# Tuning a minibinder against a tRNA ligase C-terminal domain

The starting design is a 93-residue minibinder of helices and strands, set against a His/Gly/Thr/Pro-type tRNA ligase C-terminal domain-containing protein from Gammaproteobacteria. Every structure and binding outcome here is computed, not measured.

Target sequence: GSMERFIGILIENFAGHFPFWFAPKQVVICPITSEADDYGLEVLAACRKAGLRADADLRNEKISYKVREHSLGKVPVILAVGKKE

Starting binder: SDKLIDFILEFIKYKLSEGVELVIQLIETEDEDLFEGLSDWGLIIYIVSDFDSVDIDELEKLVKKYDIKVPIIVIKFDEDDGDYEYIIINENQ

Computed backbone of the complex, before any changes:
């Protein structure tokens, strides 16, 4: 479908060196504020149900710090999630 | 939002950009602190409900402020029918 076309565009334009499949942690969910913790856990459950190695970072830290730390740890997918309205 | 979660999982399911690191913002935020964390590597994806909610001049200022070297992809995602459109910012940096 349309998602497959979009992903194909990303692959054509942004190939890299460190395959997603080999990452010990593939996805980290980072709630932006504690008000998003429940939504973040919902997203985490969906990732794990899909077979992904995923964790949530529910620490009371600024979103910038959480994202930077996991980026330095080479987590290939970082999901910053806000409060569901 | 269930459609948004499914959209993101389809990204991951198709082995999005083997060897490309992704930072995906799932919900529109007004907080520039996210950009402070993203300055070094990867691909930045910014998901919005409407392109008019994105100030391109402001994004360009954030790119310069945090020395972002990677493309920013802005995806307009329609929660009602699951359709999406996208634009690419900072493509040639």
């Amino acid at each position: 479908g349309s998602m497959e076309r979009f992903i194909g565009i990303l692959i054509e334009n942004f190939a890299g060196h460190f395959p997603f499949w080999f990452a010990p942690k593939q996805v980290v969910i980072c709630p932006i504020t504690s008000e998003a913790d429940d939504y973040g856990l919902e997203v985490l459950a969906a990732c794990r149900k899909a077979g992904l190695r995923a964790d949530a970072d529910l620490r009371n830290e600024k979103i910038s710090y959480k994202v930077r730390e996991h980026s330095l740890g080479k987590v290939p997918v970082i999901l910053a999630v806000g409060k569901k309205e | 939002s269930d459609k948004l979660i499914d959209f993101i999982l389809e990204f991951i399911k198709y082995k999005l950009s083997e060897g490309v690191e992704l930072v995906i913002q799932l919900i529109e935020t007004e907080d520039e602190d996210l950009f402070e964390g993203l300055s070094d590597w990867g691909l930045i994806i910014y998901i919005v409900s409407d392109f008019d909610s994105v100030d391109i001049d402001e994004l360009e200022k954030l790119v310069k402020k945090y020395d972002i070297k990677v493309p920013i992809i802005v995806i307009k995602f329609d929660e009602d029918d699951g359709d999406y459109e996208y634009i690419i910012i900072n493509e040639n940096q």

The binder's first helix lays Ile5, Ile8, Leu9 and Ile12 across a hydrophobic target surface that includes Val43, Ala46, Val77 and Leu79. Its first strand and the following loop pair with the target's backbone from Pro76 to Ala80. Its second helix sits by the target's Lys62 and Ser64, while its later strands cover the target's Phe6 and Phe14.

Each candidate carries replacements in the binder and is compared with the reference, the best design up to that point.

## G19Y+L26T+G37E

Q: The binder's Gly19 makes a backbone hydrogen bond with the target's His17, Leu26 packs against the target's Val43, Leu79 and Val81, and Gly37 grazes the target helix around Val67. What does G19Y+L26T+G37E do?

A: It is predicted to impair binding, and no reliable pose emerges. Threonine may fill the hydrophobic site poorly, or either glycine may be needed for its flexibility.

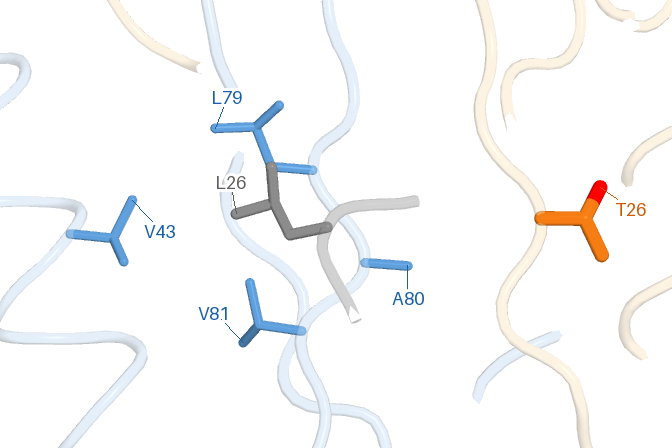
L26T laid onto the earlier pose by the target's Val43, Leu79, Ala80 and Val81, with the old side chain gray, the new one orange and target residues blue. Throughout, dashed lines are the polar contacts of just the one model drawn; the discussion ignores those that don't recur across predictions.

## D2N+E21K+I87L

Q: The binder's Asp2 sits near a like charge, the target's Glu42. Glu21 rests on the target's Pro76, and Ile87 has no lasting contact. How does D2N+E21K+I87L fare?

A: Predicted binding is essentially unchanged. Asn2 only brushes the target's Glu42, and Lys21 leans on the target's His17. Any relief from repulsion may be offset by packing lost elsewhere.

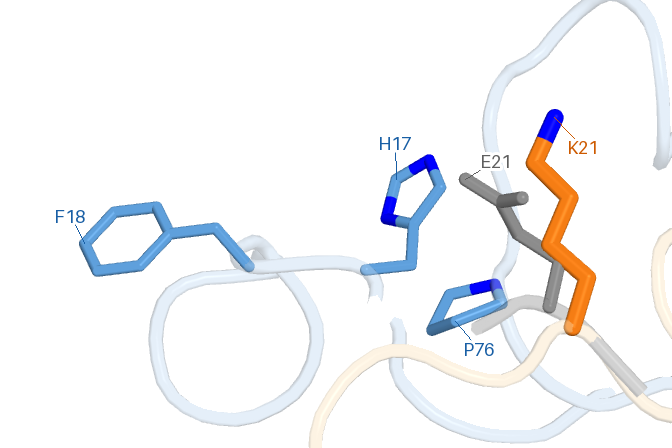
E21K with the target's His17, Phe18 and Pro76.

## E18Q+E21K+I27S

Q: The binder's Glu18 skims the target's Gly16, Glu21 rests on the target's Pro76, and Ile27 lies against the target's Tyr39 and Gly82. What follows from E18Q+E21K+I27S?

A: This candidate is predicted to improve binding and becomes the reference. The new side chains touch the target only lightly, but the binder's Asp31 gains a salt bridge to the target's Lys62 and a hydrogen bond to its Ser64 backbone. A smaller residue at 27 may let that loop settle, though removing two acids could also matter.

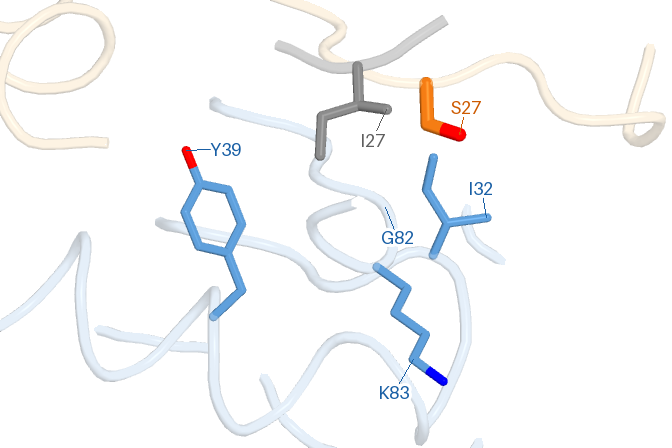
I27S with the target's Ile32, Tyr39, Gly82 and Lys83.

## I88V

Q: The binder's Ile88, in the fourth strand, has no consistent target contact. Does I88V matter?

A: The predicted stability of the complex stays about level. Valine also stays clear of the target and, like isoleucine, suits a strand. The reference stands.

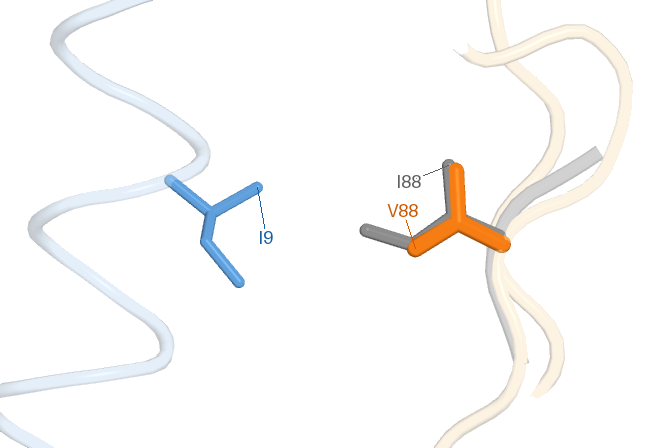
I88V with the target's Ile9.

## D31E

Q: The binder's Asp31 forms a salt bridge with the target's Lys62, packs on its Ile63 and hydrogen-bonds to its Ser64. What happens with D31E?

A: The complex is predicted to be destabilized. Glu31 keeps none of those contacts, and the binder's Leu34 leaves the target's Ser64. The charge is the same, so the extra methylene probably puts the carboxylate out of register.

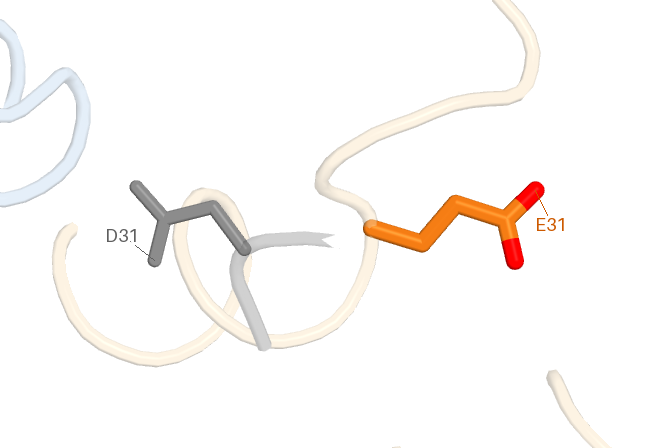
D31E, with the old binder laid onto the new pose and no target residue near enough to draw.

## I5A+V23A+L34N

Q: The binder's Ile5 packs against the target's Glu42, Val23 grazes the target's Ile78, and Leu34 covers the target's Ser64 and Val67. What about I5A+V23A+L34N?

A: It is predicted to impair binding severely, leaving no dependable pose. All three replacements remove hydrophobic bulk, which could weaken both the interface and the binder's own fold.

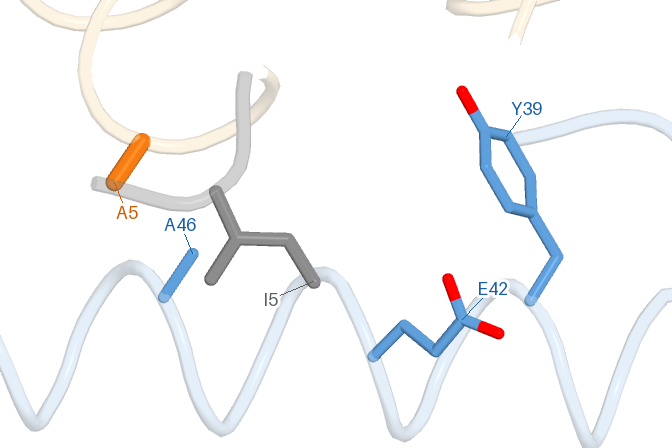
I5A with the target's Tyr39, Glu42 and Ala46.

## D31G+D33P+E91R

Q: The binder's Asp31 and Asp33 both form salt bridges with the target's Lys62, while Glu91 has no steady partner on the target. How does D31G+D33P+E91R compare?

A: A large destabilization of the complex is predicted, and the binder cannot be placed with confidence. Both acids facing the lysine are gone, and proline may also distort the second helix.

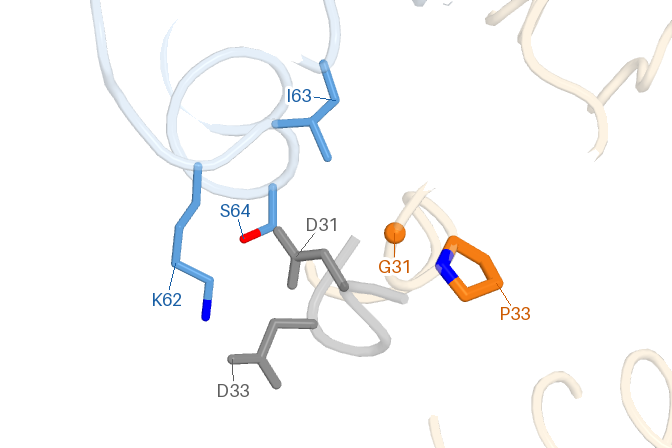
D31G and D33P laid onto the earlier pose by the target's Lys62, Ile63 and Ser64.

## E36L+I73V+Y86F

Q: The binder's Glu36 and Ile73 lightly touch the target's Arg68 and Leu10, respectively, and Tyr86 packs on the target's Phe6. What comes of E36L+I73V+Y86F?

A: The trio is predicted to impair binding. Val73 and Phe86 both pack on the target's Phe6, and Leu36 brushes its Ser64. However, the binder's Asp31 loses its salt bridge and backbone hydrogen bond, which may outweigh the added packing.

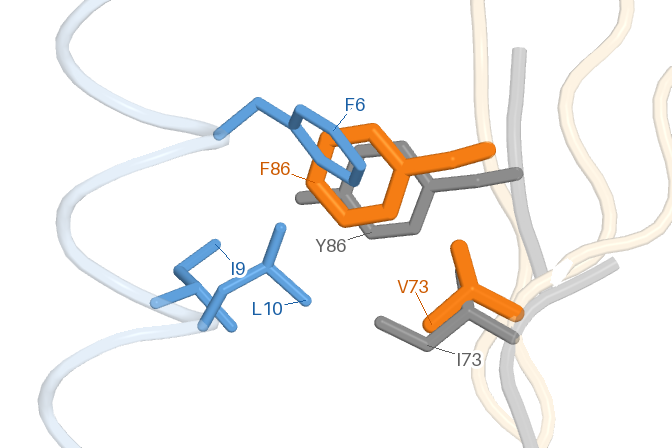
Y86F and I73V with the target's Phe6, Ile9 and Leu10.

## S27H

Q: The binder's Ser27 makes only glancing contact with the target's Ile32, Ala80 and Gly82. What does S27H bring?

A: This replacement is predicted to destabilize the complex. His27 packs on the target's Tyr39 and hydrogen-bonds to it, yet the binder's Asp31 loses its polar links to the target's Lys62 and Ser64. As with the original isoleucine, a larger residue here may shift the loop, so a local gain can cost more nearby.

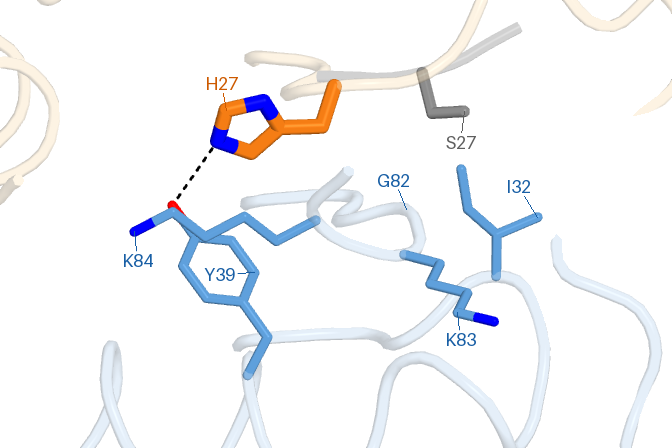
S27H with the target's Ile32, Tyr39, Gly82, Lys83 and Lys84.

## Q25E

Q: The binder's Gln25, in the first strand, just reaches the target's Ala80. What is the effect of Q25E?

A: Binding is predicted to be greatly impaired, with no trustworthy pose. So light a contact does not explain this. One possibility is that a charge beside the paired strands is costly to shield from water.

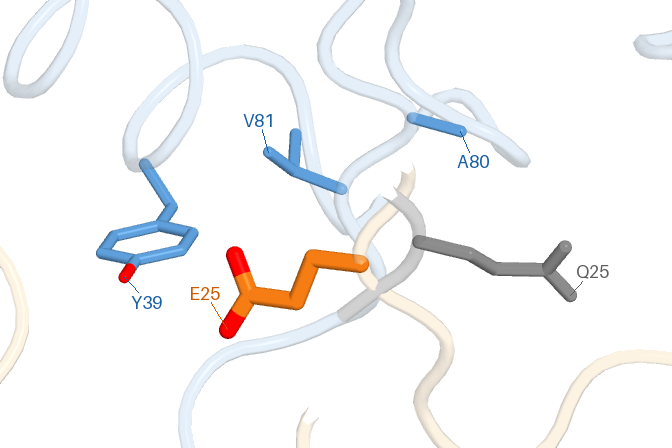
Q25E with the target's Tyr39, Ala80 and Val81.

## L9M+L16Y+I88P

Q: The binder's Leu9 sits on the target's Ala46, Cys47 and Ala50, Leu16 meets the target's Val77, and Ile88 has no regular contact. Where does L9M+L16Y+I88P lead?

A: It is predicted to destabilize the complex, and the pose becomes uncertain. Tyrosine may crowd its site, or proline may disrupt the binder's fourth strand, but the effects cannot be separated.

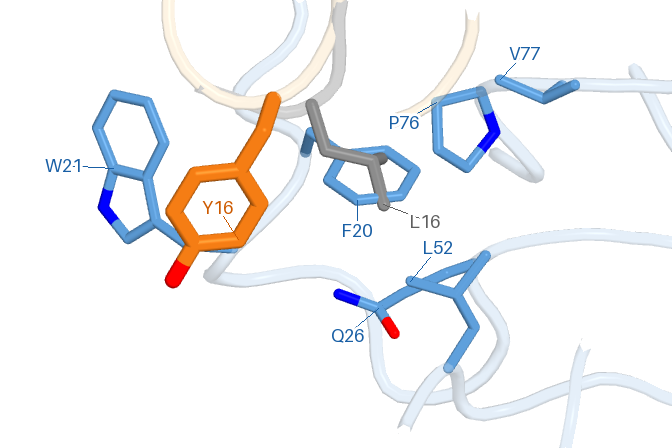
L16Y with the target's Phe20, Trp21, Gln26, Leu52, Pro76 and Val77.

## D31E+W41F+I45V

Q: The binder's Asp31 engages the target's Lys62, Ile63 and Ser64, Trp41 lies on the target's Ser71 and Ile78, and Ile45 makes no lasting contact. How does D31E+W41F+I45V do?

A: The combination is predicted to stabilize the complex and is the new reference. Glu31 now rests on the target's Ile32, while Phe41 keeps tryptophan's partners and adds the target's Val67. Since D31E alone was unfavorable, the gain probably depends on W41F, I45V or both. The smaller ring may fit better between the target's helix and strand.

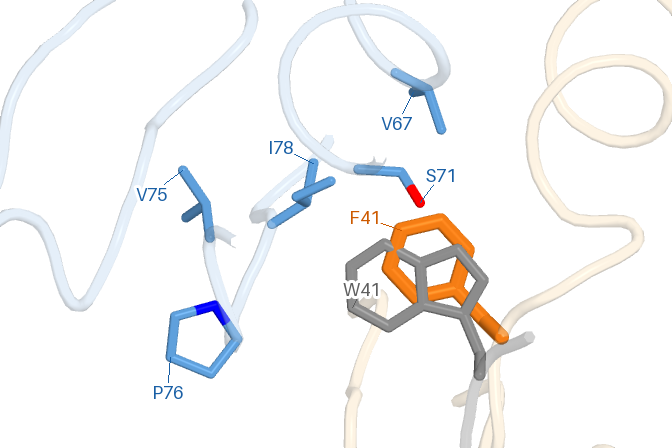
W41F with the target's Val67, Ser71, Val75, Pro76 and Ile78.

## L9I+L22V+Q25S

Q: The binder's Leu9 covers the target's Ala46, Cys47 and Ala50. Leu22 pairs with the target's strand and packs on its Val77, and Gln25 skims its Ala80. What does L9I+L22V+Q25S change?

A: This candidate is predicted to improve binding substantially and takes over as the reference. All three positions keep their partners. Elsewhere, the binder's Ile12 gains the target's Val27, and Leu16 gains the target's Gln26 and a backbone hydrogen bond with its Phe20. The reshaped side chains may let the first helix seat more closely, though none can be credited alone.

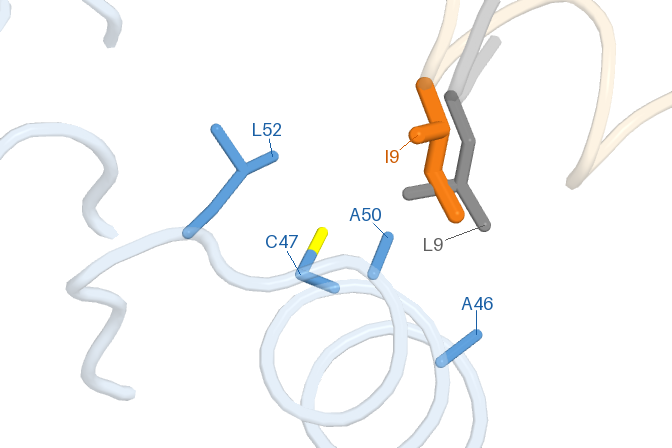
L9I with the target's Ala46, Cys47, Ala50 and Leu52.

## I9N+I12K+K13E

Q: The binder's Ile9 packs on the target's Ala46, Cys47 and Ala50, and Ile12 on the target's Val27, Leu52 and Val77. Lys13 hydrogen-bonds to the target's Ala50 backbone. What results from I9N+I12K+K13E?

A: The complex is predicted to be strongly destabilized, and the pose shifts. Asn9 and Glu13 find no steady partners, while Lys12 moves to the target's Asn13 and His17. The hydrophobic patch probably cannot satisfy these polar groups.

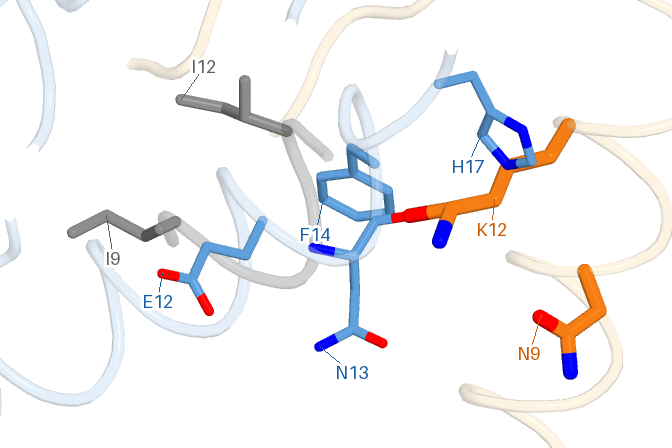
I12K and I9N with the target's Glu12, Asn13, Phe14 and His17, the old binder laid onto the new pose.

## N90S

Q: The binder's Asn90 lies in the terminal loop without a persistent target contact. What does N90S do?

A: No real change in binding is predicted. Serine also stays off the target, although the binder's Glu79 loses a salt bridge to the target's Lys84. The reference is kept.

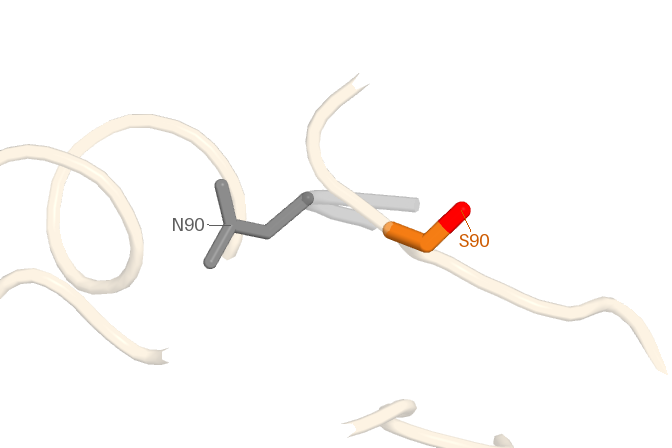
N90S, with no target residue near enough to draw.

## K13L+L16D+G37F

Q: The binder's Lys13 bonds to the target's Ala50 backbone, Leu16 nestles among the target's Phe20, Gln26, Pro76 and Val77, and Gly37 makes a backbone hydrogen bond with the target's Arg68. How does K13L+L16D+G37F turn out?

A: It is predicted to impair binding sharply. Leu13 and Phe37 pack on the target's Leu52 and Arg68, respectively, but Asp16 only grazes the target's Gly8 and Ile11. Putting a charge in leucine's largely nonpolar pocket is a likely cause.

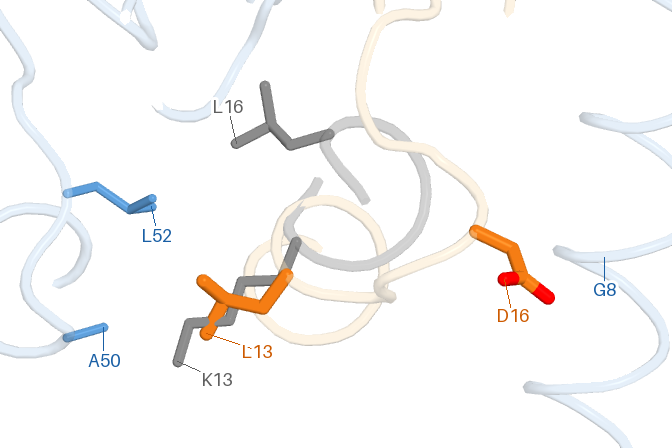
L16D and K13L with the target's Gly8, Ala50 and Leu52, the old binder laid onto the new pose.

## E60R

Q: The binder's Glu60, in the third helix, has no steady contact with the target. What happens when E60R reverses its charge?

A: The complex is predicted to be about as stable as before. Arginine finds no target partner either, which probably explains the tolerance. The reference stays.

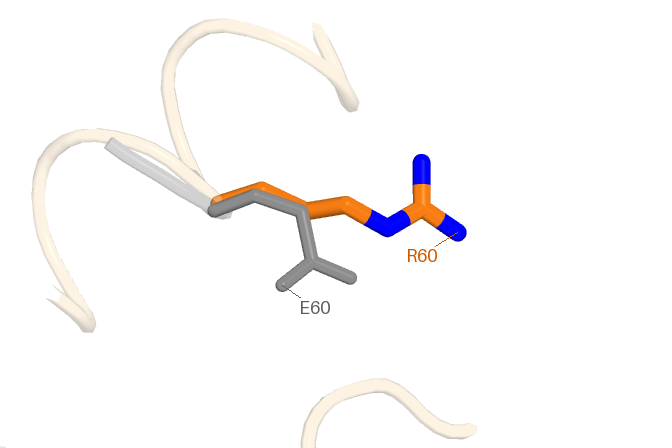
E60R, with no target residue near enough to draw.

## I8T

Q: The binder's Ile8, in the first helix, makes only slight contact with the target's Leu79. How does I8T fare?

A: It is predicted to improve binding and becomes the reference. Thr8 packs on the target's Leu79, while the binder's Leu26 lets go of the target's Tyr39. Threonine keeps a branched shape and a methyl group, and its smaller size may allow a closer fit.

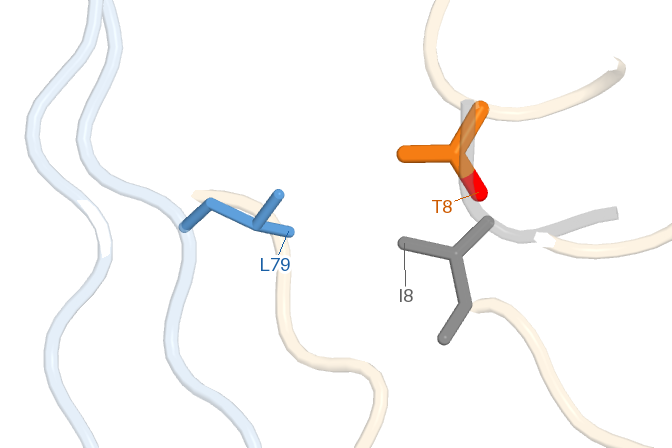
I8T with the target's Leu79.

## The resulting design

The best design carries I8T+L9I+E18Q+E21K+L22V+Q25S+I27S+D31E+W41F+I45V. It is predicted to improve binding greatly over the start, with a confidently modelled interface.

Final binder: SDKLIDFTIEFIKYKLSQGVKVVISLSETEEEDLFEGLSDFGLIVYIVSDFDSVDIDELEKLVKKYDIKVPIIVIKFDEDDGDYEYIIINENQ

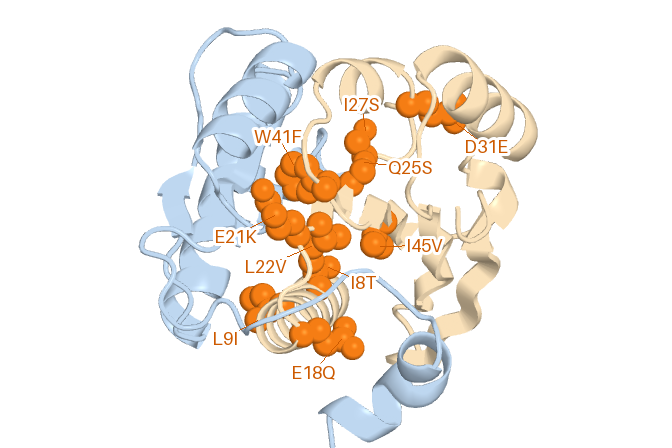
The whole final complex, with the target pale blue, the binder pale orange and side chains that differ from the start as orange spheres.

## What this target wants

The predictions favor a first helix with aliphatic side chains at binder positions 5, 9, 12 and 16. These cover the target's Val43, Ala46, Ala50, Leu52, Val77 and Phe20. At binder position 8, the smaller threonine is preferred to isoleucine against the target's Leu79.

They also favor backbone pairing from the binder's Val22, Ile24 and Leu26 to the target's Pro76, Ile78 and Ala80, with small, neutral residues at binder positions 25 and 27. The binder's Phe41 covers the target's Ser71 and Ile78, and further nonpolar and aromatic side chains cover the target's Phe6 and Phe14. Several of these choices were tested only in groups or never varied.

The modelled outcomes argue against polar or charged residues at binder positions 9, 12 and 16, glutamate at 25, histidine at 27, and stripping both acids from 31 and 33. Glutamate at 31 appears in a favored design only alongside other replacements, while binder positions 60 and 90, away from the interface, look tolerant.